Researcher: The site on the Pseudomonas protein lysine acetyltransferase Pat is mostly exposed strands, where greasy side chains lie among histidines and polar backbone groups. How does a small helical binder cover the first without stripping water from the others for nothing in return?

The target sequence is: MITGQSTAEHLAAFRPAATEEHWIEALKDGTHVLIRPLQEQDREREFQFIKHLSAGSRRLRFMGTFSEADAPLMDRMMDLDYEKRMAYVALVHKDGQLIEIGVSRYASTPGADQCECAITVADDWQRRGLGTLLGGHLIDAARRNGVKTMSSTDMATNYGMHCLARNLGFTSRYPSEGFSEIIHELDLGK

The starting 64-residue minibinder is: MSREEEIRLLRQFLRLAEELAEARGDEELRRRVRSEAGKVDEEIPGGDISAIRKEVVKRLKEEL

The two are predicted to dock like this:
């Protein structure tokens, strides 16, 4: 019900807080997930999500520099402005509780039109299409926020991320002097 | 997929839909979602539960 305002102005007023973006989507196995922006109320869910990743998945996510989830890490993970630092969380109901099973996020540098992203899915929930859903929403948000290029630098052995990046339209390259890392890039322009 | 699993998926969807309706402050949607959940908890009609789940999900997603 828009009265007397442009559609763009109304939509902007309707979405001043990221918490109003919500989607219920289905994974390939039929499981329903709630995807929405990560919020402070999710701090414990995010902590448990990181804590319960397998050692392999944590190593791939943090490029082998992770020791444990601690307060400084959680403060960084929750430091979002939903414009230059964005994150989406995927939630399912299990045993009467909402639990986090995946997250996508990006961060851009001030004054830059580029961002770096990370997409992580809990081990038991992988290969069900969740990464594609989380990545798609993240790309849409980056595009709406004026980001021109999205990139991810990953361990070359992160084959799951390589496949996901291809499905999302990224192109990939190795750095000129190394084969241990791979760079995925996506042009967000039309 | 088993009948039990189809019922579980329907209940799971309805719990997420209720969460979303509450987050939006949409009391009409919340009441409708709780009504559907009550029907599932009380009795599932005979026949194809997969079709029932898909129909309920389709109807409620149009409102979400």
């Amino acid at each position: 019900m828009i009265t007397g305002q442009s559609t763009a102005e109304h939509l902007a007023a309707f979405r001043p807080a990221a918490t109003e973006e919500h989607w219920i989507e289905a994974l390939k196995d039929g499981t329903h997930v709630l995807i929405r922006p990560l919020q402070e109320q999710d701090r414990e869910r995010e902590f448990q999500f990181i804590k319960h990743l397998s050692a392999g998945s944590r190593r791939l996510r943090f490029m082998g520099t992770f020791s444990e989830a601690d307060a400084p890490l959680m403060d960084r993970m929750m430091d979002l402005d939903y414009e230059k630092r964005m994150a989406y969380v995927a939630l399912v109901h299990k045993d009467g509780q909402l639990i986090e099973i995946g997250v996508s996020r990006y961060a851009s540098t001030p004054g830059a039109d580029q961002c770096e992203c990370a997409i992580t899915v809990a081990d038991d929930w992988q290969r069900r299409g969740l990464g594609t859903l989380l990545g798609g929403h993240l790309i849409d948000a980056a595009r709406r926020n004026g980001v021109k290029t999205m990139s991810s630098t990953d361990m070359a052995t992160n084959y799951g991320m390589h496949c996901l990046a291809r499905n999302l339209g990224f192109t990939s390259r190795y750095p000129s002097e190394g084969f241990s890392e791979i760079i995925h890039e996506l042009d967000l322009g039309k | 997929m088993s009948r039990e699993e189809e019922i579980r998926l329907l209940r799971q969807f309805l719990r997420l839909a209720e969460e979303l309706a509450e987050a939006r402050g949409d009391e009409e949607l919340r009441r409708r979602v709780r009504s559907e959940a009550g029907k599932v908890d009380e009795e599932i009609p005979g026949g194809d539960i997969s079709a029932i789940r898909k129909e309920v999900v389709k109807r409620l997603k149009e409102e979400l």

Modeller: All structures and binding outcomes here are computed predictions, not measurements. The binder lays its first helix across target I24, H32, V33 and H93, with support from its third helix. Each mutant is compared with the working design, the best so far.

Researcher: Binder L16, in the first helix, touches all four of those target residues, while E19 hydrogen-bonds to target H93 and touches L98. Are L16->H and E19->K together likely to make the binder stickier?

Modeller: No, it is predicted to be less sticky, with no reliable bound arrangement. Burying a polar ring or reversing the charge could each be responsible.

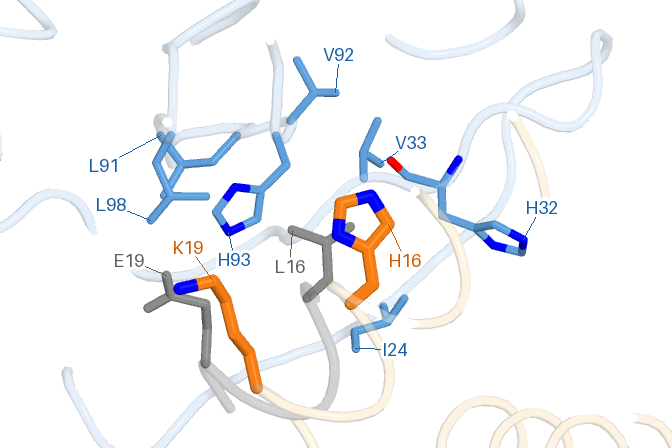
L16->H and E19->K are overlaid on the earlier pose near target I24, H32, H93 and L98, with old side chains gray, new ones orange and target residues blue. These views use one predicted model apiece and draw its polar contacts as dashes; the text goes by what most predictions agree on, which may be fewer bonds.

Researcher: Consider L16->Y alone, replacing the same central leucine. Does it raise, lower or preserve binding?

Modeller: It lowers predicted binding, and no convincing complex forms. Tyrosine is probably too bulky for the space between target I24 and H32.

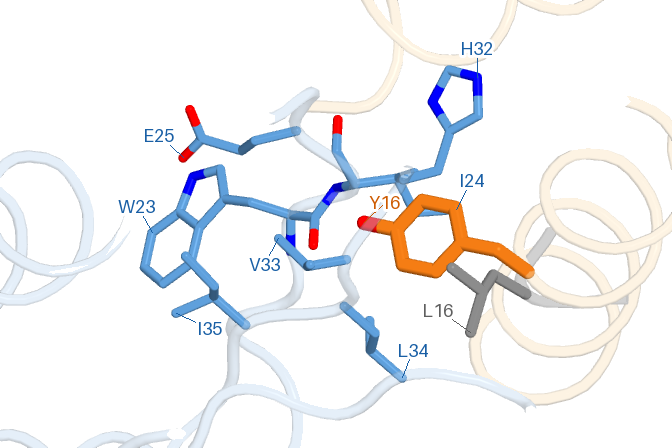
L16->Y is overlaid on the earlier pose beside target I24, H32, V33 and L34.

Researcher: Binder L20 rests against target H22 and I24, and K61, in the third helix, hydrogen-bonds to the I24 backbone. L20->Y with K61->R: keep or toss?

Modeller: Toss; modelled binding worsens and the binder's placement becomes uncertain. The ring may crowd target H22, though I cannot separate its effect from the arginine's.

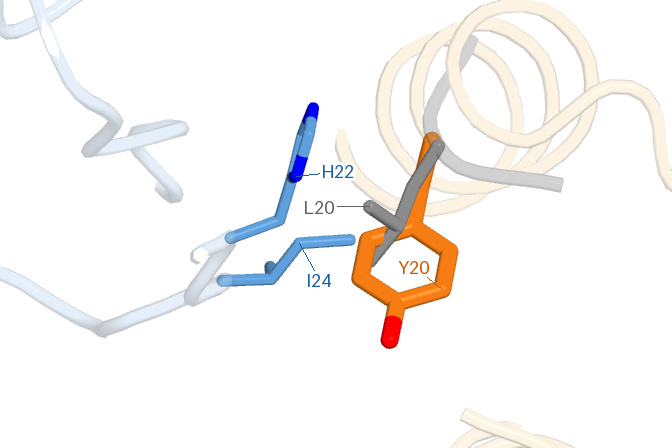
L20->Y is shown with target H22 and I24.

Researcher: Binder M1 grazes target D29, and V57, in the third helix, leans on target H32. How do M1->H and V57->L affect the thermodynamic favourability of binding?

Modeller: It is predicted to be about the same, so neither is adopted. Binder H1 still grazes D29, while L57 has no steady contact. Binder Q12 and A23 gain packing on target H93 and H22 respectively, but E19 loses its packing on H93, and K61 and L64 let go of target I24. These shifts may cancel out.

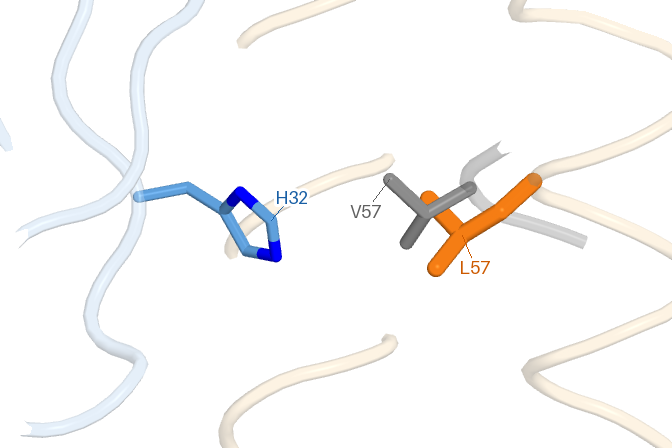
V57->L is shown beside target H32.

Researcher: E19->M and K61->V replace the binder's hydrogen-bond partners for target H93 and the I24 backbone. Would this mutant be preferred over the working design?

Modeller: No, the working design is expected to bind better. The mutant has no dependable pose. Losing polar interactions may matter, although the previous mutant loses the K61 bond without an overall penalty.

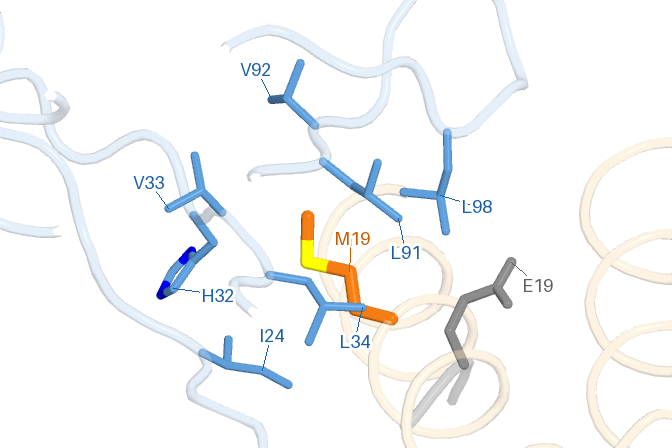
E19->M is shown with target residues including L34, L91, V92 and L98.

Researcher: Binder R15 lies against target H93, next to L16 on its I24, H32, V33 and H93 patch. Are R15->E and L16->F likely to make the binder stickier?

Modeller: No, less sticky in the prediction, with no clear docking position. That fits a dislike of rings at position 16, but the charge reversal could contribute too.

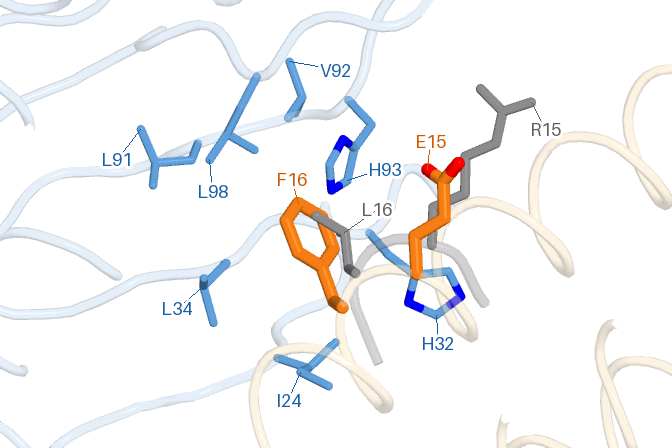
R15->E and L16->F are shown with target I24, H32, H93 and L98.

Researcher: Consider A17->G with R53->Q. Binder A17 only brushes target I24, and R53, in the third helix, only brushes target H32. Is binding raised, lowered or preserved?

Modeller: Computed binding is lowered, and no trustworthy pose emerges. Such light contacts hardly explain it. Glycine may loosen the first helix, though neither mutation is isolated here.

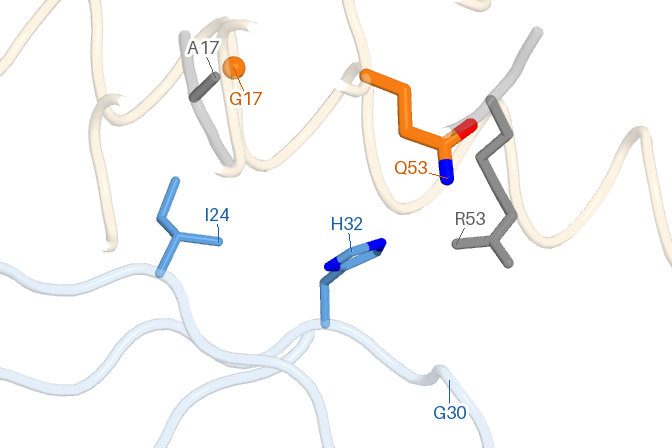
A17->G and R53->Q are overlaid on the earlier pose near target I24, G30 and H32.

Researcher: L20->H changes only the leucine covering target H22 and I24. Keep or toss, binding-wise?

Modeller: Toss; predicted binding worsens, without a settled complex. As the tyrosine mutant hints, this spot seems to suit an aliphatic side chain better than a polar ring.

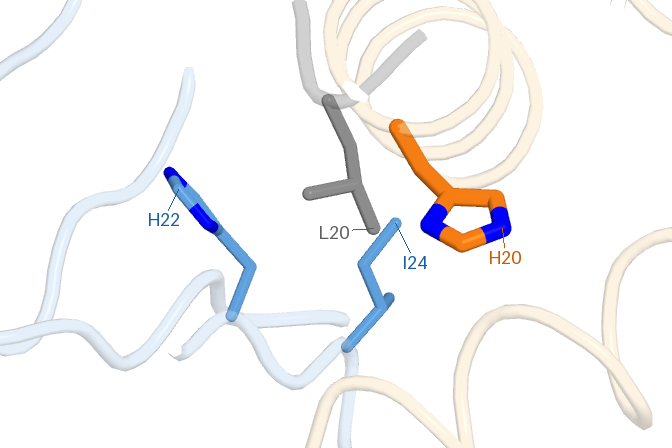
L20->H is overlaid on the earlier pose beside target H22 and I24.

Researcher: How is the favourability of binding affected by V57->P, at the valine touching target H32?

Modeller: It is predicted to go down, and the pose is unresolved. Leucine gives up that contact with little consequence, so the likelier trouble is proline disrupting the third helix.

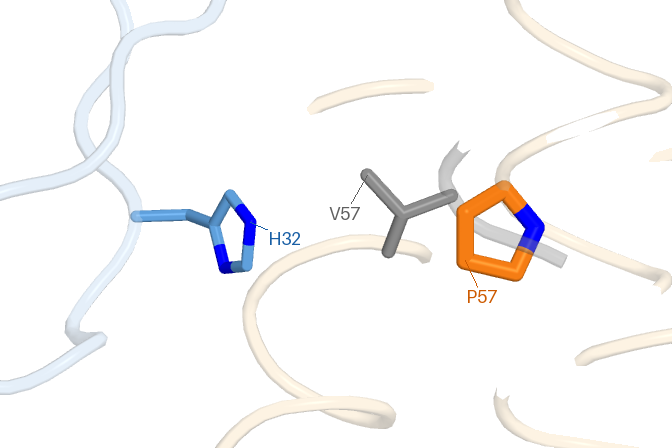
V57->P is shown next to target H32.

Researcher: Would A17->W, enlarging the alanine that skims target I24, be preferred over the working design?

Modeller: No; neither is expected to bind appreciably better, so alanine stays. Binder W17 now packs against target I24, but L16 loses its I24 contact and K61 its backbone bond. Binder L9 shifts from target G30 to T31, while Q12 and A23 pick up target H93 and H22. The tryptophan appears to redistribute contacts without a net gain.

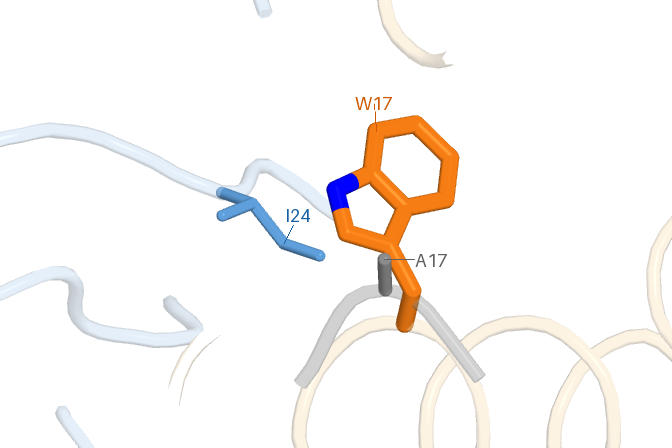
A17->W is shown next to target I24.

Researcher: Binder Q12, in the first helix, lies against target H32 and hydrogen-bonds to its backbone. Is Q12->L likely to make the binder stickier?

Modeller: No, it is modelled as less sticky, with no credible bound position. Leucine cannot make that bond and may leave a target backbone group covered but unpaired.

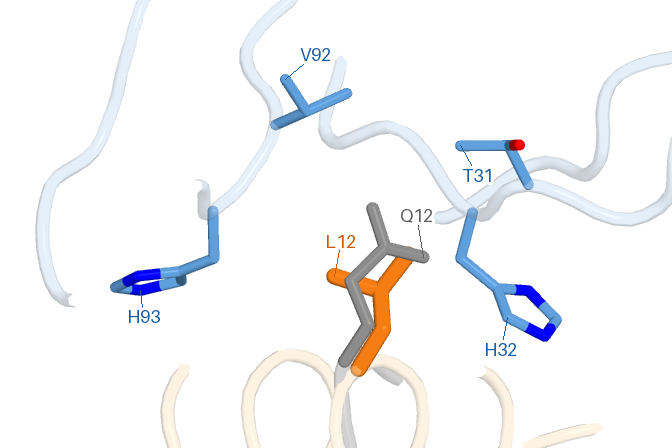
Q12->L is overlaid on the earlier pose near target T31, H32, V92 and H93.

Researcher: Consider E19->R alone, at the glutamate contacting target H93 and L98. Does it raise, lower or preserve binding?

Modeller: It lowers predicted binding, leaving no reliable contacts to inspect. The lysine and methionine mutants also fare worse, so glutamate's negative charge or its ability to accept hydrogen bonds may be useful here.

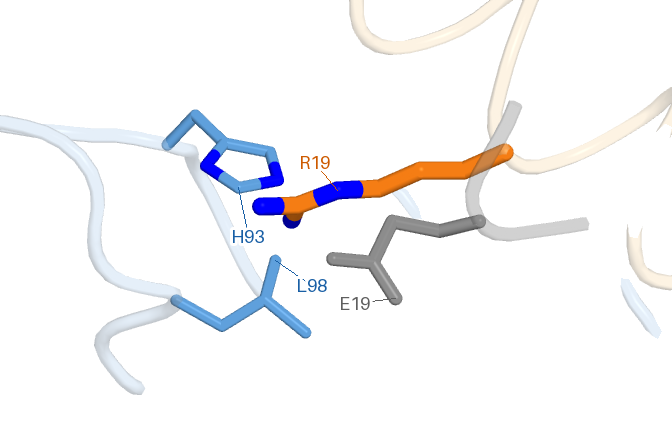
E19->R is overlaid on the earlier pose beside target H93 and L98.

Researcher: A17->E, again at the alanine just reaching target I24: keep or toss?

Modeller: Toss; computed binding worsens and the placement is unclear. Since tryptophan is tolerated, size is an unlikely cause. A charge beside greasy I24 is the more plausible cost.

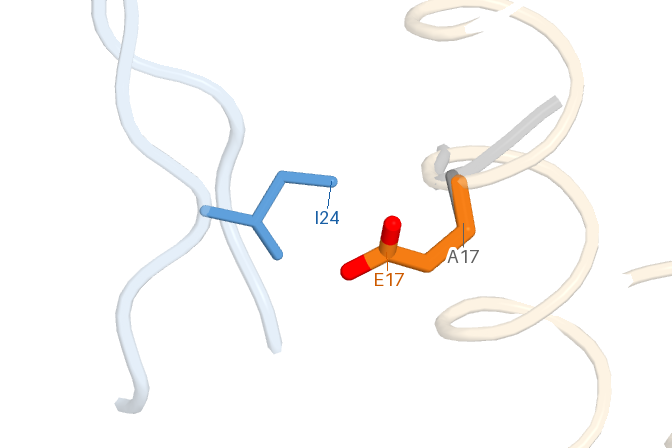
A17->E is shown with target I24.

Researcher: Binder L16 contacts target I24, H32, V33 and H93, and binder L20 contacts H22 and I24. How do L16->I and L20->V together affect the favourability of binding?

Modeller: It goes up in the prediction, and this becomes the working design. I16 retains target I24, H32 and V33 but leaves H93, while V20 touches target H22 and L34. Compact, beta-branched side chains may fit these strands more snugly while staying hydrophobic. The credit belongs to the pair, since neither appears alone.

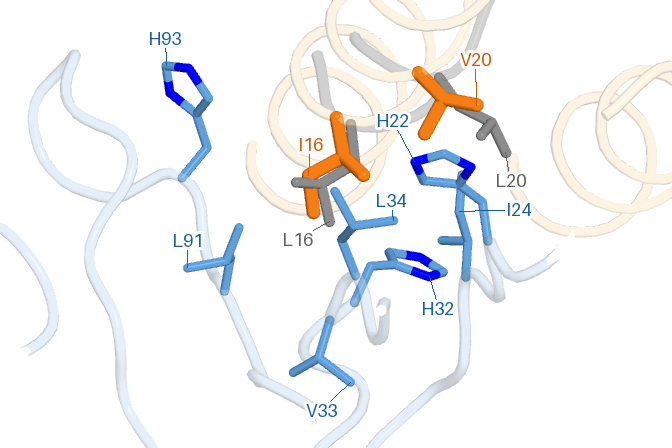
L16->I and L20->V are shown with target H22, I24, H32, V33 and L34.

Researcher: Would V20->T, changing that valine against target H22 and L34, be preferred over the new working design?

Modeller: No, the working design is predicted to bind far better, and the mutant finds no convincing pose. Threonine has nearly valine's shape, with a hydroxyl replacing a methyl, so this points to a need for nonpolar surface at position 20.

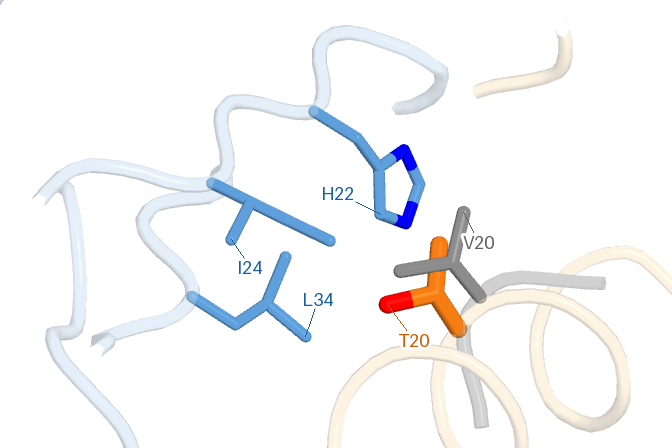
V20->T is shown with target H22, I24 and L34.

Researcher: In the working design, binder Q12 bonds to the target H32 backbone and rests on H32 and H93. Is Q12->N likely to make the binder stickier?

Modeller: Yes, it is predicted to be far stickier, and the mutation is carried forward. N12 hydrogen-bonds to the backbones of both H32 and H93. The shorter amide seems well placed to bridge the two strands, with less flexibility to lose. Elsewhere, binder L9 moves from target G30 to T31, A23 gains target H22, and R53 loses a hydrogen bond to target H32.

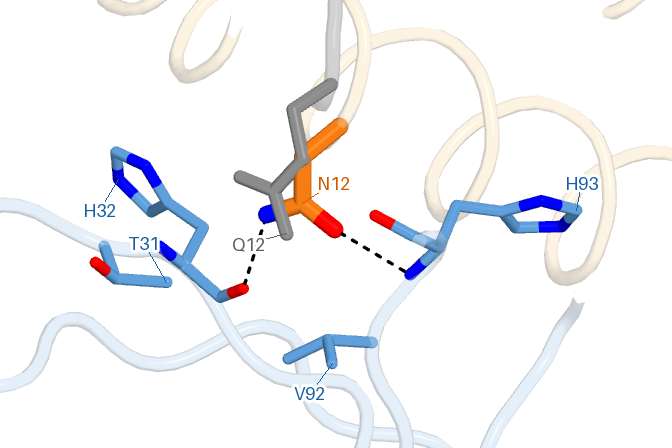
Q12->N is shown with target T31, H32, V92 and H93.

Researcher: Consider A23->R, at the first-helix alanine now touching target H22. Does it raise, lower or preserve binding?

Modeller: It raises modelled binding, so it joins the working design. R23 hydrogen-bonds to the target T19 backbone and packs against target R36. Binder L64 gains a backbone hydrogen bond to target H22, while V20 loses a contact with target I24. The new arginine sits near the like charges of target R15 and R36, so the added contacts presumably outweigh some repulsion.

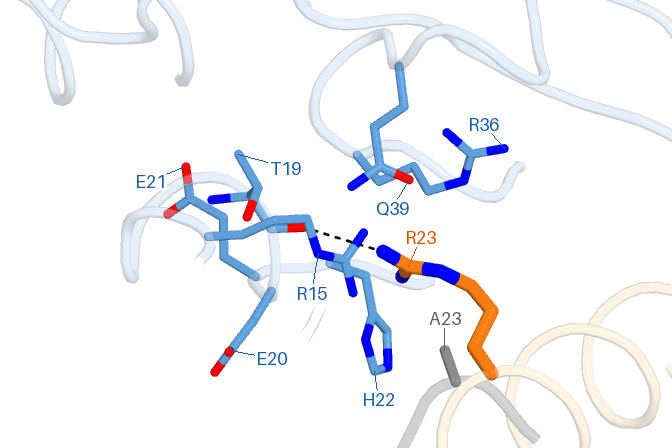
A23->R is shown with target R15, T19, H22 and R36.

Researcher: Which design comes out best overall?

Modeller: The one carrying Q12->N, L16->I, L20->V and A23->R. It has a confidently modelled interface and is predicted to bind far better than the start.

Its sequence is: MSREEEIRLLRNFLRIAEEVAERRGDEELRRRVRSEAGKVDEEIPGGDISAIRKEVVKRLKEEL

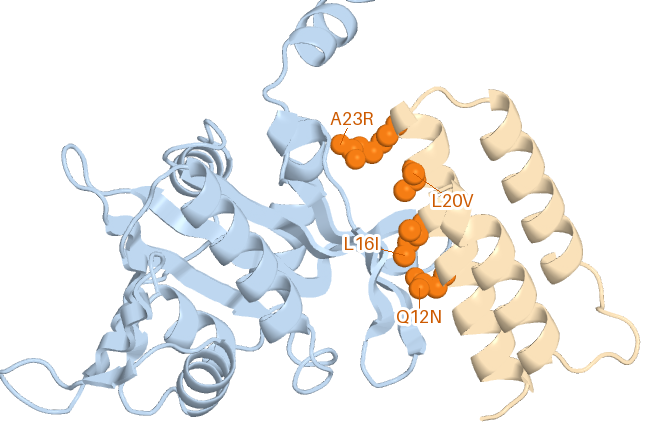
The whole final complex shows the target in pale blue and the binder in pale orange, with side chains that differ from the start as orange spheres.

Researcher: So what does this target want from a binder?

Modeller: The predictions favour a first helix with a compact hydrophobic centre and hydrogen bonds to the target backbone on either side. Binder I16 and V20 form that centre, over target H22, I24, H32, V33 and L34. A short amide at position 12 links the target H32 and H93 backbones, and arginine at 23 reaches target T19. Glutamate remains the favoured choice at 19, although it ends up against target L34 and L98 without its original hydrogen bond. Binder L9, F13, R15, V57 and L64 supply the surrounding packing.

The predictions argue against rings at binder positions 16 and 20, polarity at 20, leucine at 12, positive charge at 19, negative charge at 17 and proline in the supporting helix.